Changes to a nanobody against an anti-anti-sigma factor

The target was an anti-anti-sigma factor from a Rhodospirillaceae bacterium.

Target sequence: MEYNTSKIADGLEVDLIGRLTFDEHTVCRQLIRELTEDDSNNKIINLSNLEFIDSAGLGLLLRIQDACSKAGQTLSLRVLSDGQVQKMLQVARFDQLVPYV

Starting nanobody, numbered sequentially along the chain: QVQLVESGGGLVQAGGSLRLSCAVSGRSSALYTMGWFRQAPGKEREFVAGIDLDDGITYVADSAKGRFTISRDNAKNSVYLQMDSLKPEDTALYYCAADYLPFGPGQPRASDYDYWGQGTQVTVSS

Co-folded model of the target and the binder:
């Protein structure tokens, strides 16, 4: 998995690219560091370019949200209306766990 | 940034005790695990002990089991390694390390940690 960051009004948006699975721990450590060391309070993870997520990947998203919360930041997700990632999030009722934009 | 500073190392006779401290500073609120690793000359860093900062569960390597205890003090933002019944083979540079993720299955690996202190030397004479 790769990611790109961009500044937004009063925040930081991160585009995830590729697959989010158990094997992405190294990239997720880097992401948590960048998000929590950035002073802005509004953080968005954009899943629009993510091709695949599994149950381990959902766990990593929750860990990233917890890390942002502990840093006093608010994490939201940008989710497409269809595709494998949207379907996986829908089955997990992930919108009840992490706010969507 | 997260900064880790170890202290408490030194020279001690076999059978003696030392208490190592790791002071954590900077933007440390998102850290999830901390641990101690050690490196003897010509060897790779090996895991000694670790603690989950969320639930307080500790893990100790077999070589240190029953002799070393890891603990933390949230008020001082510090992690400690109590080392008892020290042996000459415990002689090493001891590193504090920190990570953003929970302990995985198996023994923690040095490659899993992003933040490291500079180390504190422990020398155990026979």
């Amino acid at each position: 998995m790769e990611y790109n960051t961009s500044k937004i009004a009063d925040g930081l948006e991160v585009d995830l690219i590729g697959r989010l699975t158990f094997d992405e721990h190294t990239v997720c450590r880097q992401l948590i560091r960048e998000l929590t060391e950035d002073d802005s309070n509004n953080k968005i993870i954009n899943l629009s370019n993510l091709e695949f997520i599994d149950s381990a990947g959902l766990g990593l998203l929750l860990r990233i949200q917890d890390a942002c919360s502990k840093a006093g930041q608010t994490l939201s997700l940008r989710v497409l209306s269809d595709g494998q990632v949207q379907k996986m999030l829908q089955v997990a009722r992930f919108d009840q766990l992490v706010p969507y934009v | 940034q997260v900064q880790l500073v170890e202290s408490g190392g030194g020279l001690v006779q076999a059978g003696g005790s030392l208490r190592l401290s790791c002071a954590v500073s900077g933007r440390s609120s998102a850290l999830y695990t901390m641990g101690w690793f050690r490196q003897a000359p010509g060897k790779e860093r090996e895991f000694v002990a670790g603690i989950d900062l969320d639930d307080g569960i500790t893990y100790v390597a077999d070589s240190a089991k029953g002799r070393f205890t890891i603990s933390r003090d949230n008020a001082k933002n510090s992690v400690y390694l109590q080392m008892d019944s020290l042996k000459p083979e415990d002689t090493a540079l001891y590193y504090c390390a920190a990570d953003y993720l929970p302990f995985g299955p198996g023994q923690p690996r040095a490659s899993d940690y992003d933040y490291w202190g500079q180390g504190t030397q422990v020398t155990v004479s026979s």

All the structures and effects on binding described here came from computational prediction, not laboratory measurement.

With S29A and Y32A, both in the binder's CDR1 loop, binding was predicted to improve over the starting design. Ser29 had hydrogen-bonded to the backbone of the target's Lys70, and Tyr32 had packed against the target's Arg63. The alanines only grazed those residues. Losing contacts does not explain a gain, though smaller side chains may have let the loop settle more comfortably. This mutant became the baseline.

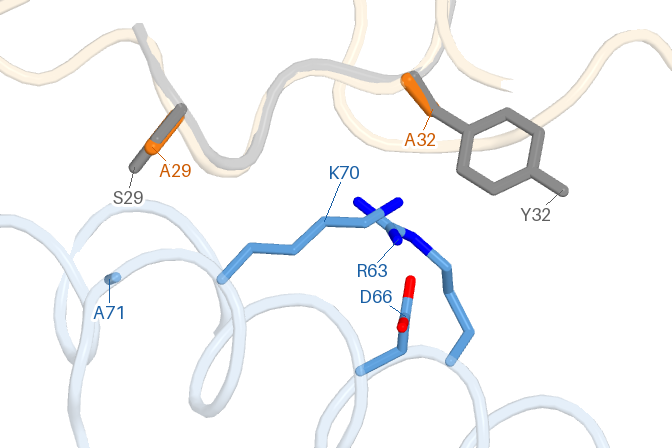
S29A and Y32A near the target's Arg63, Asp66, Lys70 and Ala71, with old side chains gray, new ones orange and target residues blue. These views use one predicted model apiece and draw its polar contacts as dashes; the text follows the consensus of the predictions, so the two can differ.

The predicted effect of P102E and Y115L, in CDR3, was favorable. Pro102 had rested against the target's Arg63, whereas glutamate found no lasting partner. Tyr115 had hydrogen-bonded to the target's Glu37, whereas leucine just brushed Arg33. The binder's Asp112 also lost its packing and salt bridge with the target's Arg29. These losses leave the improvement unexplained, but both changes joined the baseline.

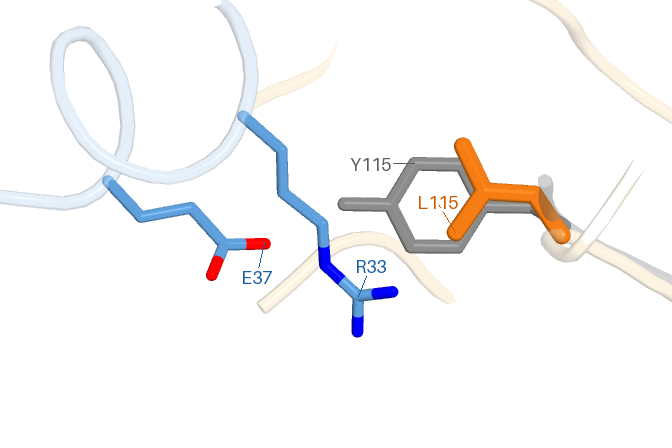
Y115L beside the target's Arg33 and Glu37.

The mutant carrying A29P and D114G was expected to bind far less tightly than the baseline. In the baseline, the binder's Ala29 now packed against the target's Lys70, and Asp114 in CDR3 formed a salt bridge with the target's Arg33. The mutant could not be placed reliably on the target. Proline restricts a backbone and glycine loosens it, so either could have disturbed its loop.

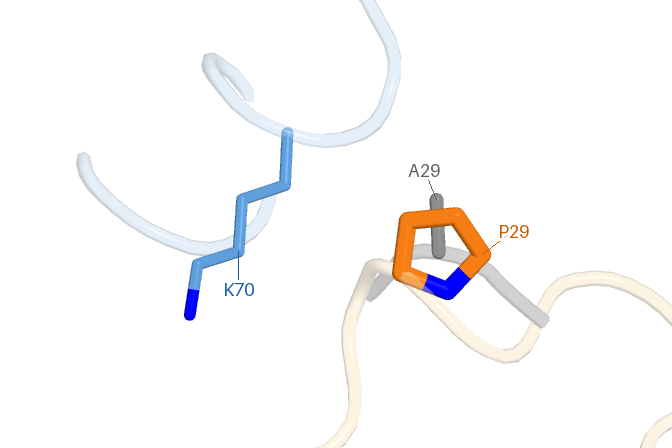
A29P beside the target's Lys70.

With D112N and D114N, predicted binding suffered greatly. Asp112 had only skimmed the target's Arg29. Asn112 hydrogen-bonded to that residue through its own backbone, while Asn114 traded the Arg33 salt bridge for a hydrogen bond to Arg29's backbone. Asparagine keeps roughly the shape of aspartate without its charge. Neutralizing both positions beside these arginines, with no added nonpolar packing, may have cost more than the hydrogen bonds returned.

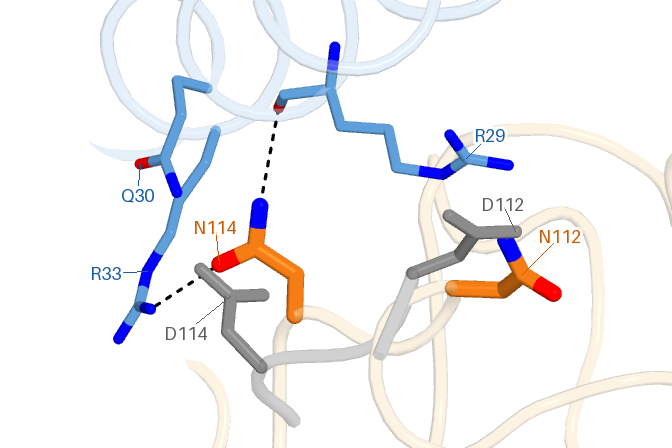
D112N and D114N near the target's Arg29, Gln30 and Arg33.

The computed effect of L31W and L101I was strongly unfavorable, and no trustworthy binding arrangement emerged. Leu31 in CDR1 had made only glancing contact with the target's Arg63, while Leu101 in CDR3 had packed against the target's His25 and Arg29. Tryptophan is much bulkier than leucine, and isoleucine branches closer to the backbone. This mutant could not show which difference mattered.

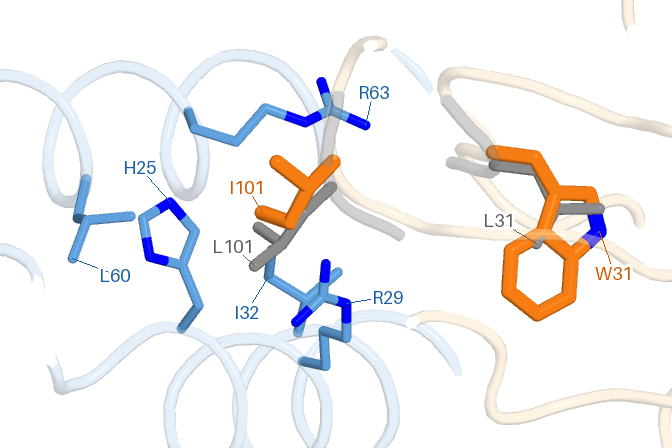
L31W and L101I near the target's His25, Arg29, Ile32, Leu60 and Arg63.

Combining L31I with D54L gave a mutant predicted to bind much more weakly than the baseline. Ile31 grazed the target's Arg63, as leucine had. Asp54 in CDR2 had formed a salt bridge with the target's Lys70 while sitting near the like-charged Asp66, and Leu54 kept no steady contact. The bridge may have been worth more than the repulsion cost, although the change at position 31 could also have been responsible.

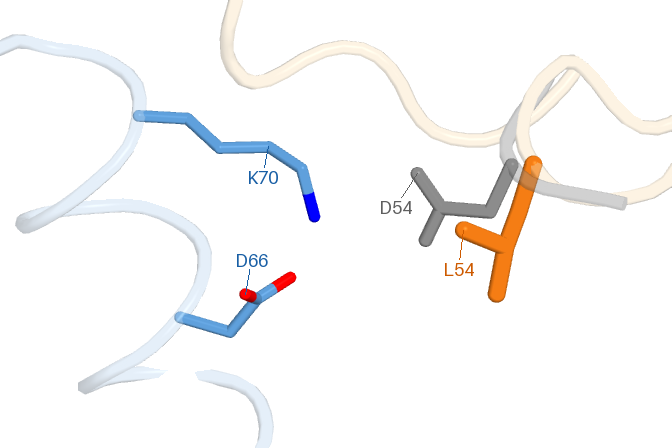
D54L near the target's Asp66 and Lys70.

With A32G and Y100W, modelled binding fell sharply. The binder's Gly32 stayed at the fringe of the target's Arg63, like the alanine before it. Trp100 in CDR3 reproduced the contacts of Tyr100, packing on the target's helical Ile32 and Arg33 and hydrogen-bonding through its backbone to Arg63. The contacts therefore offered no explanation, leaving a looser CDR1 or a poorly fitting larger ring as possibilities.

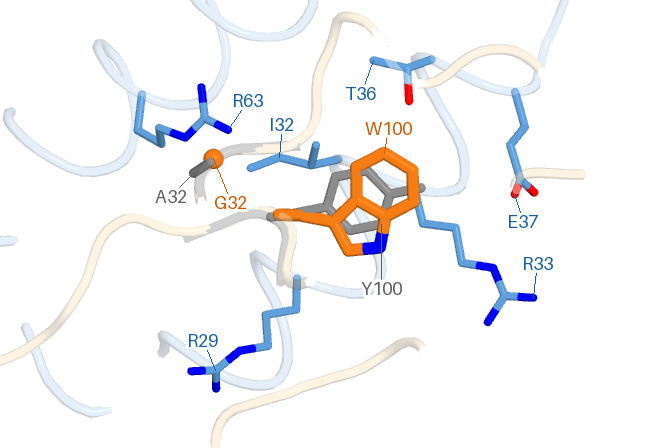
A32G and Y100W near the target's Arg29, Ile32, Arg33, Thr36, Glu37 and Arg63.

For R27N and Y100F, the predicted effect was unfavorable. Arg27 in CDR1 had packed against Asp39 in a target loop and formed a salt bridge with it. The shorter, neutral asparagine only brushed the target's Thr36. Phe100 kept the tyrosine's contacts despite lacking its hydroxyl. The lost charge pair was the more visible cause, but the two changes were not separated.

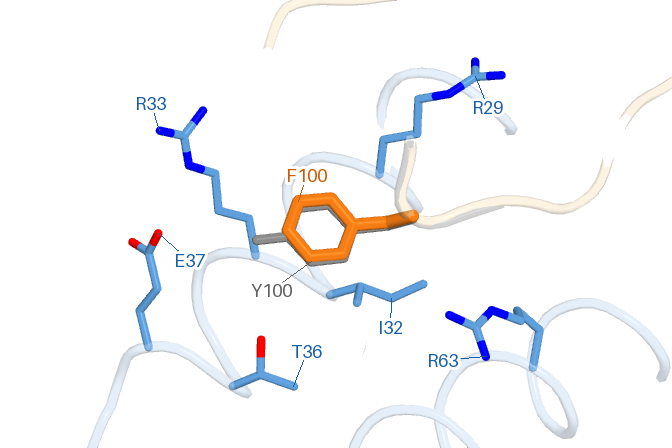
Y100F near the target's Arg29, Ile32, Arg33, Thr36, Glu37 and Arg63.

The L31M and Y100F mutant was expected to bind far less tightly than the baseline, and its position on the target was uncertain. Phe100 had held its place in the previous mutant, which cast suspicion on Met31 or on the combination. Leu31 hardly reached the target's Arg63, so any importance it had may have lain in supporting the shape of CDR1.

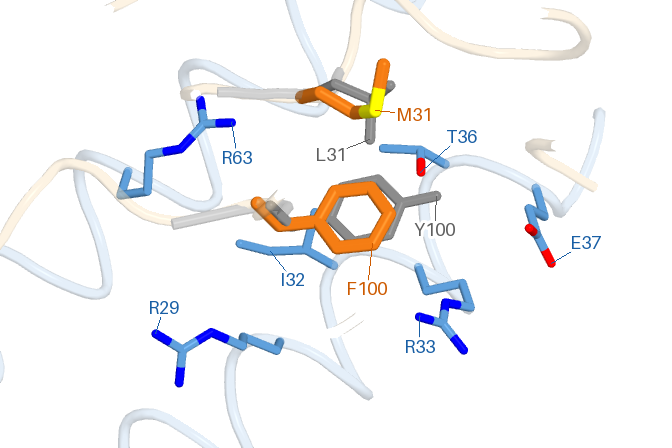
L31M and Y100F near the target's Arg29, Ile32, Arg33, Thr36, Glu37 and Arg63.

With A29W and D112Q, predicted binding suffered badly. Trp29 packed against the target's Lys70, as alanine had, so its bulk brought no new partner. Gln112 made a backbone hydrogen bond to the target's Arg29, which aspartate had barely reached. The contacts did not account for the drop, though crowding in CDR1 or the missing negative charge at position 112 might have.

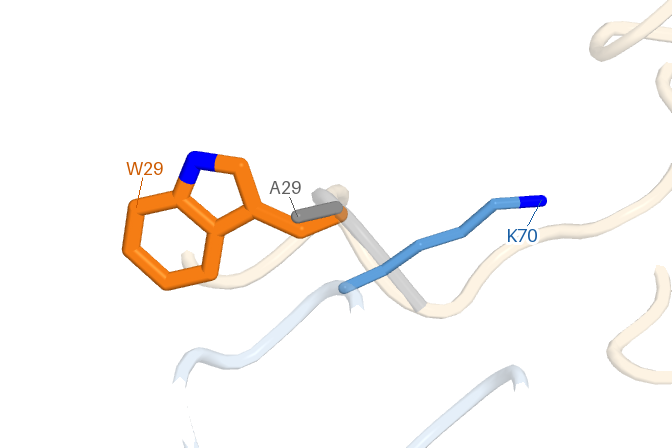
A29W beside the target's Lys70.

The computed effect of Y100R was strongly unfavorable. Arginine preserved the packing on the target's Ile32 and Arg33 and the backbone bond to Arg63, and added a salt bridge to Glu37. It also brought a positive charge close to Arg33. Elsewhere, the binder's Leu101 gained packing on the target's Leu60, while the binder's Ala30 lost its contact with the target's Ala67. Repulsion and the loss of the aromatic ring probably outweighed the new bridge.

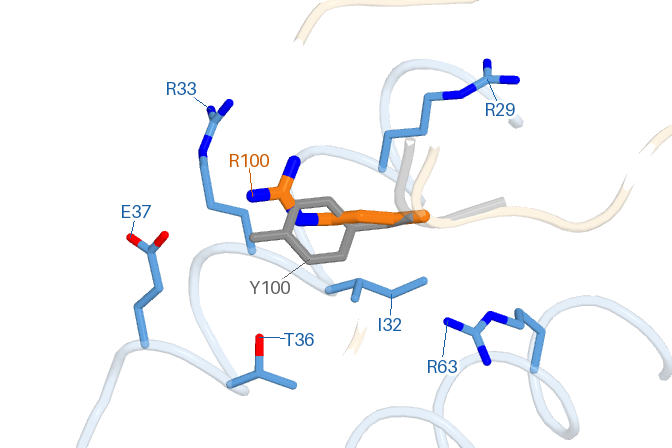
Y100R near the target's Arg29, Ile32, Arg33, Thr36, Glu37 and Arg63.

Taken alone, D112E was predicted to bind about as tightly as the baseline, and it was not kept. Glu112 made a backbone hydrogen bond to the target's Arg29, where aspartate had only a marginal contact. Asparagine and glutamine had made that bond too, so it seemed a poor guide to outcome. Retaining the negative charge may have mattered more, although both neutral replacements had come with other changes.

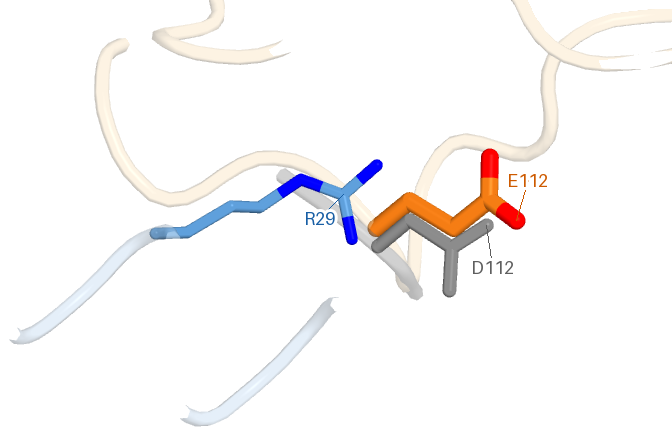
D112E beside the target's Arg29.

With L101K and D114W, predicted binding dropped steeply, and no dependable complex was obtained. Lysine put a positive charge where leucine had packed against the target's His25 and Arg29. Tryptophan replaced the aspartate that had paired with the target's Arg33 with a large, rigid ring. Both changes made CDR3 less negative opposite an arginine-rich helix, but their shares of the loss remained unknown.

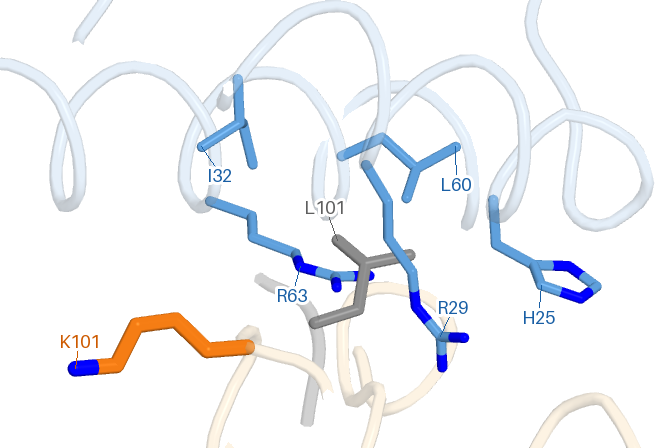
L101K near the target's His25, Arg29, Ile32, Leu60 and Arg63.

On its own, Y100W had an unfavorable predicted effect. Tryptophan kept the tyrosine's contacts with the target's Ile32, Arg33 and Arg63 and also packed on Arg29, so touching more of the target did not help. The larger ring may simply have fitted less well. The loss was smaller than when A32G accompanied it, suggesting that the glycine had carried a cost of its own.

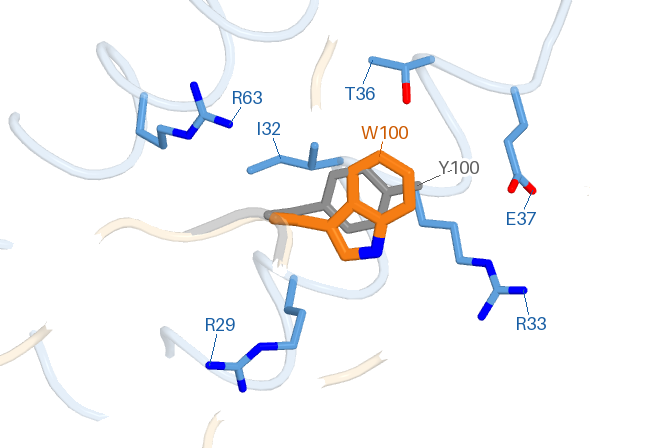
Y100W near the target's Arg29, Ile32, Arg33, Thr36, Glu37 and Arg63.

The A29H and Y100G mutant was expected to bind much less tightly than the baseline and had no reliable position on the target. Glycine removed the ring that had lain against the target's Ile32 and Arg33, while histidine enlarged the side chain beside the target's Lys70. Losing that ring was a plausible cause, although a contribution from His29 could not be excluded.

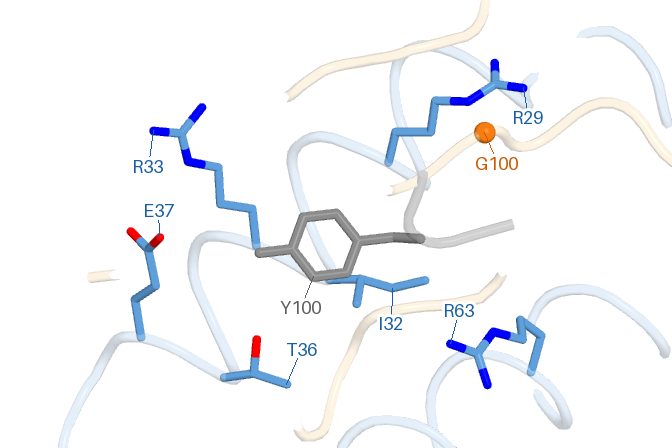
Y100G, overlaid on the baseline's pose, near the target's Arg29, Ile32, Arg33, Thr36, Glu37 and Arg63.

With D114M, binding was predicted to improve. Methionine gave up the aspartate's salt bridge to the target's Arg33 and instead packed along Arg29, Gln30 and Arg33. The binder's Asp54 also no longer sat close to the target's Asp66. Arginine and glutamine have hydrocarbon stems beneath their polar tips, and a flexible nonpolar chain may have covered these in a way that glycine, asparagine or rigid tryptophan could not. This mutant became the baseline.

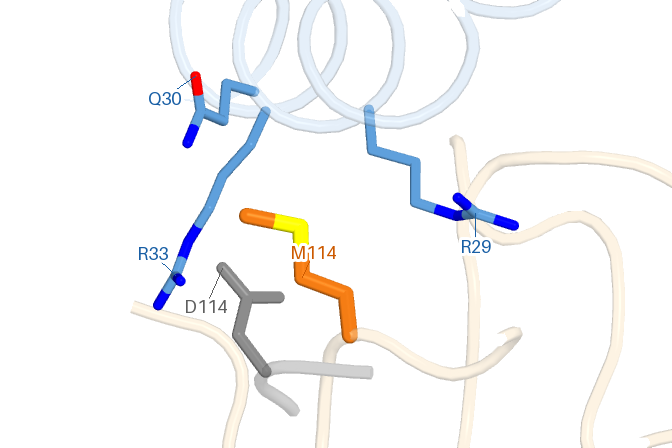
D114M beside the target's Arg29, Gln30 and Arg33.

The predicted effect of A30V and L101I was unfavorable. The binder's Ala30 had packed on the target's Thr36 and Ala67. Valine kept Thr36 and the backbone hydrogen bond to Arg63 but exchanged Ala67 for Lys70 and Ala71. Ile101 added the target's Cys28 and Ile32 to leucine's contacts with His25 and Arg29, and the binder's Tyr100 gained packing on Arg29. The extra contacts did not explain the loss, though either branched side chain may have shifted its loop.

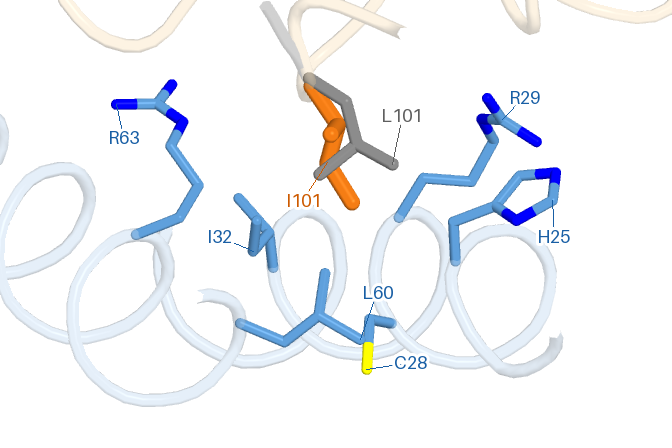
L101I near the target's His25, Cys28, Arg29, Ile32, Leu60 and Arg63.

The D99Q and L101D mutant was predicted to bind far more weakly than the baseline. Gln99 in CDR3 still packed on the target's Arg29 but lost the aspartate's salt bridge to it. Asp101 packed on and paired with that arginine and hydrogen-bonded to the target's His25. The binder's Asp112 swapped its backbone bond to Arg29 for a salt bridge, and Asp54 again approached the target's Asp66. The new charge pairs apparently could not replace the original bridge and leucine's nonpolar surface.

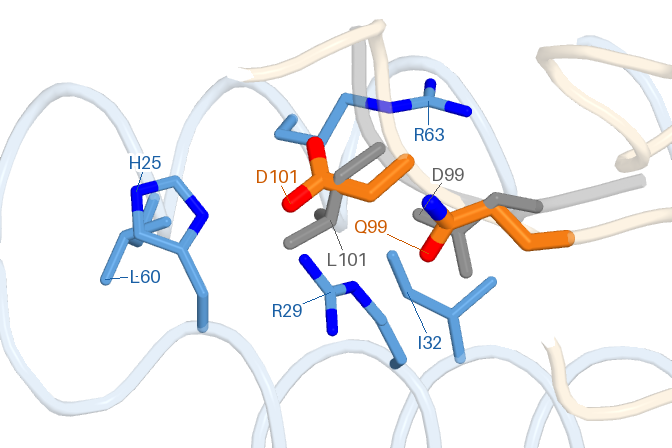
D99Q and L101D near the target's His25, Arg29, Ile32, Leu60 and Arg63.

The best design overall carried S29A, Y32A, P102E, Y115L and D114M. It had a confidently modelled interface and was predicted to bind far better than the starting nanobody.

Final sequence: QVQLVESGGGLVQAGGSLRLSCAVSGRSAALATMGWFRQAPGKEREFVAGIDLDDGITYVADSAKGRFTISRDNAKNSVYLQMDSLKPEDTALYYCAADYLEFGPGQPRASDYMLWGQGTQVTVSS

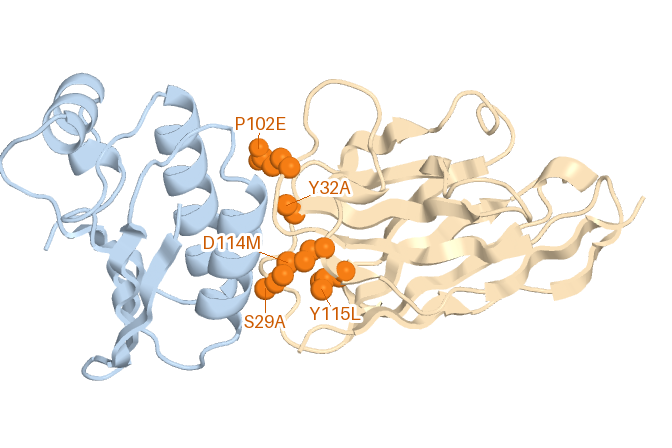
The whole final complex, with the target pale blue, the binder pale orange and side chains that differ from the start as orange spheres.

The predictions favored a binder whose CDR3 covered the target helix running through His25, Arg29, Gln30, Ile32 and Arg33. Position 100 did best with tyrosine, position 101 with leucine, and position 114 with flexible, nonpolar methionine. Around this packing, the favored design kept salt bridges from its Asp99, Arg27 and Asp54 to the target's Arg29, Asp39 and Lys70, respectively. Its Ala30 fitted against the target's Thr36 and Ala67, and the backbones at positions 30 and 100 hydrogen-bonded to the target's Arg63. Either acidic residue served at position 112.

The predictions argued most directly against arginine or tryptophan at position 100. Less certainly, because the changes came in pairs, they favored keeping alanine at binder positions 29, 30 and 32, retaining Leu31, and avoiding charge at position 101 or glycine in these loops. Extra contacts and new salt bridges were not enough by themselves. The computed preference was for nonpolar side chains of the right size along the helix, with well-placed charges around them.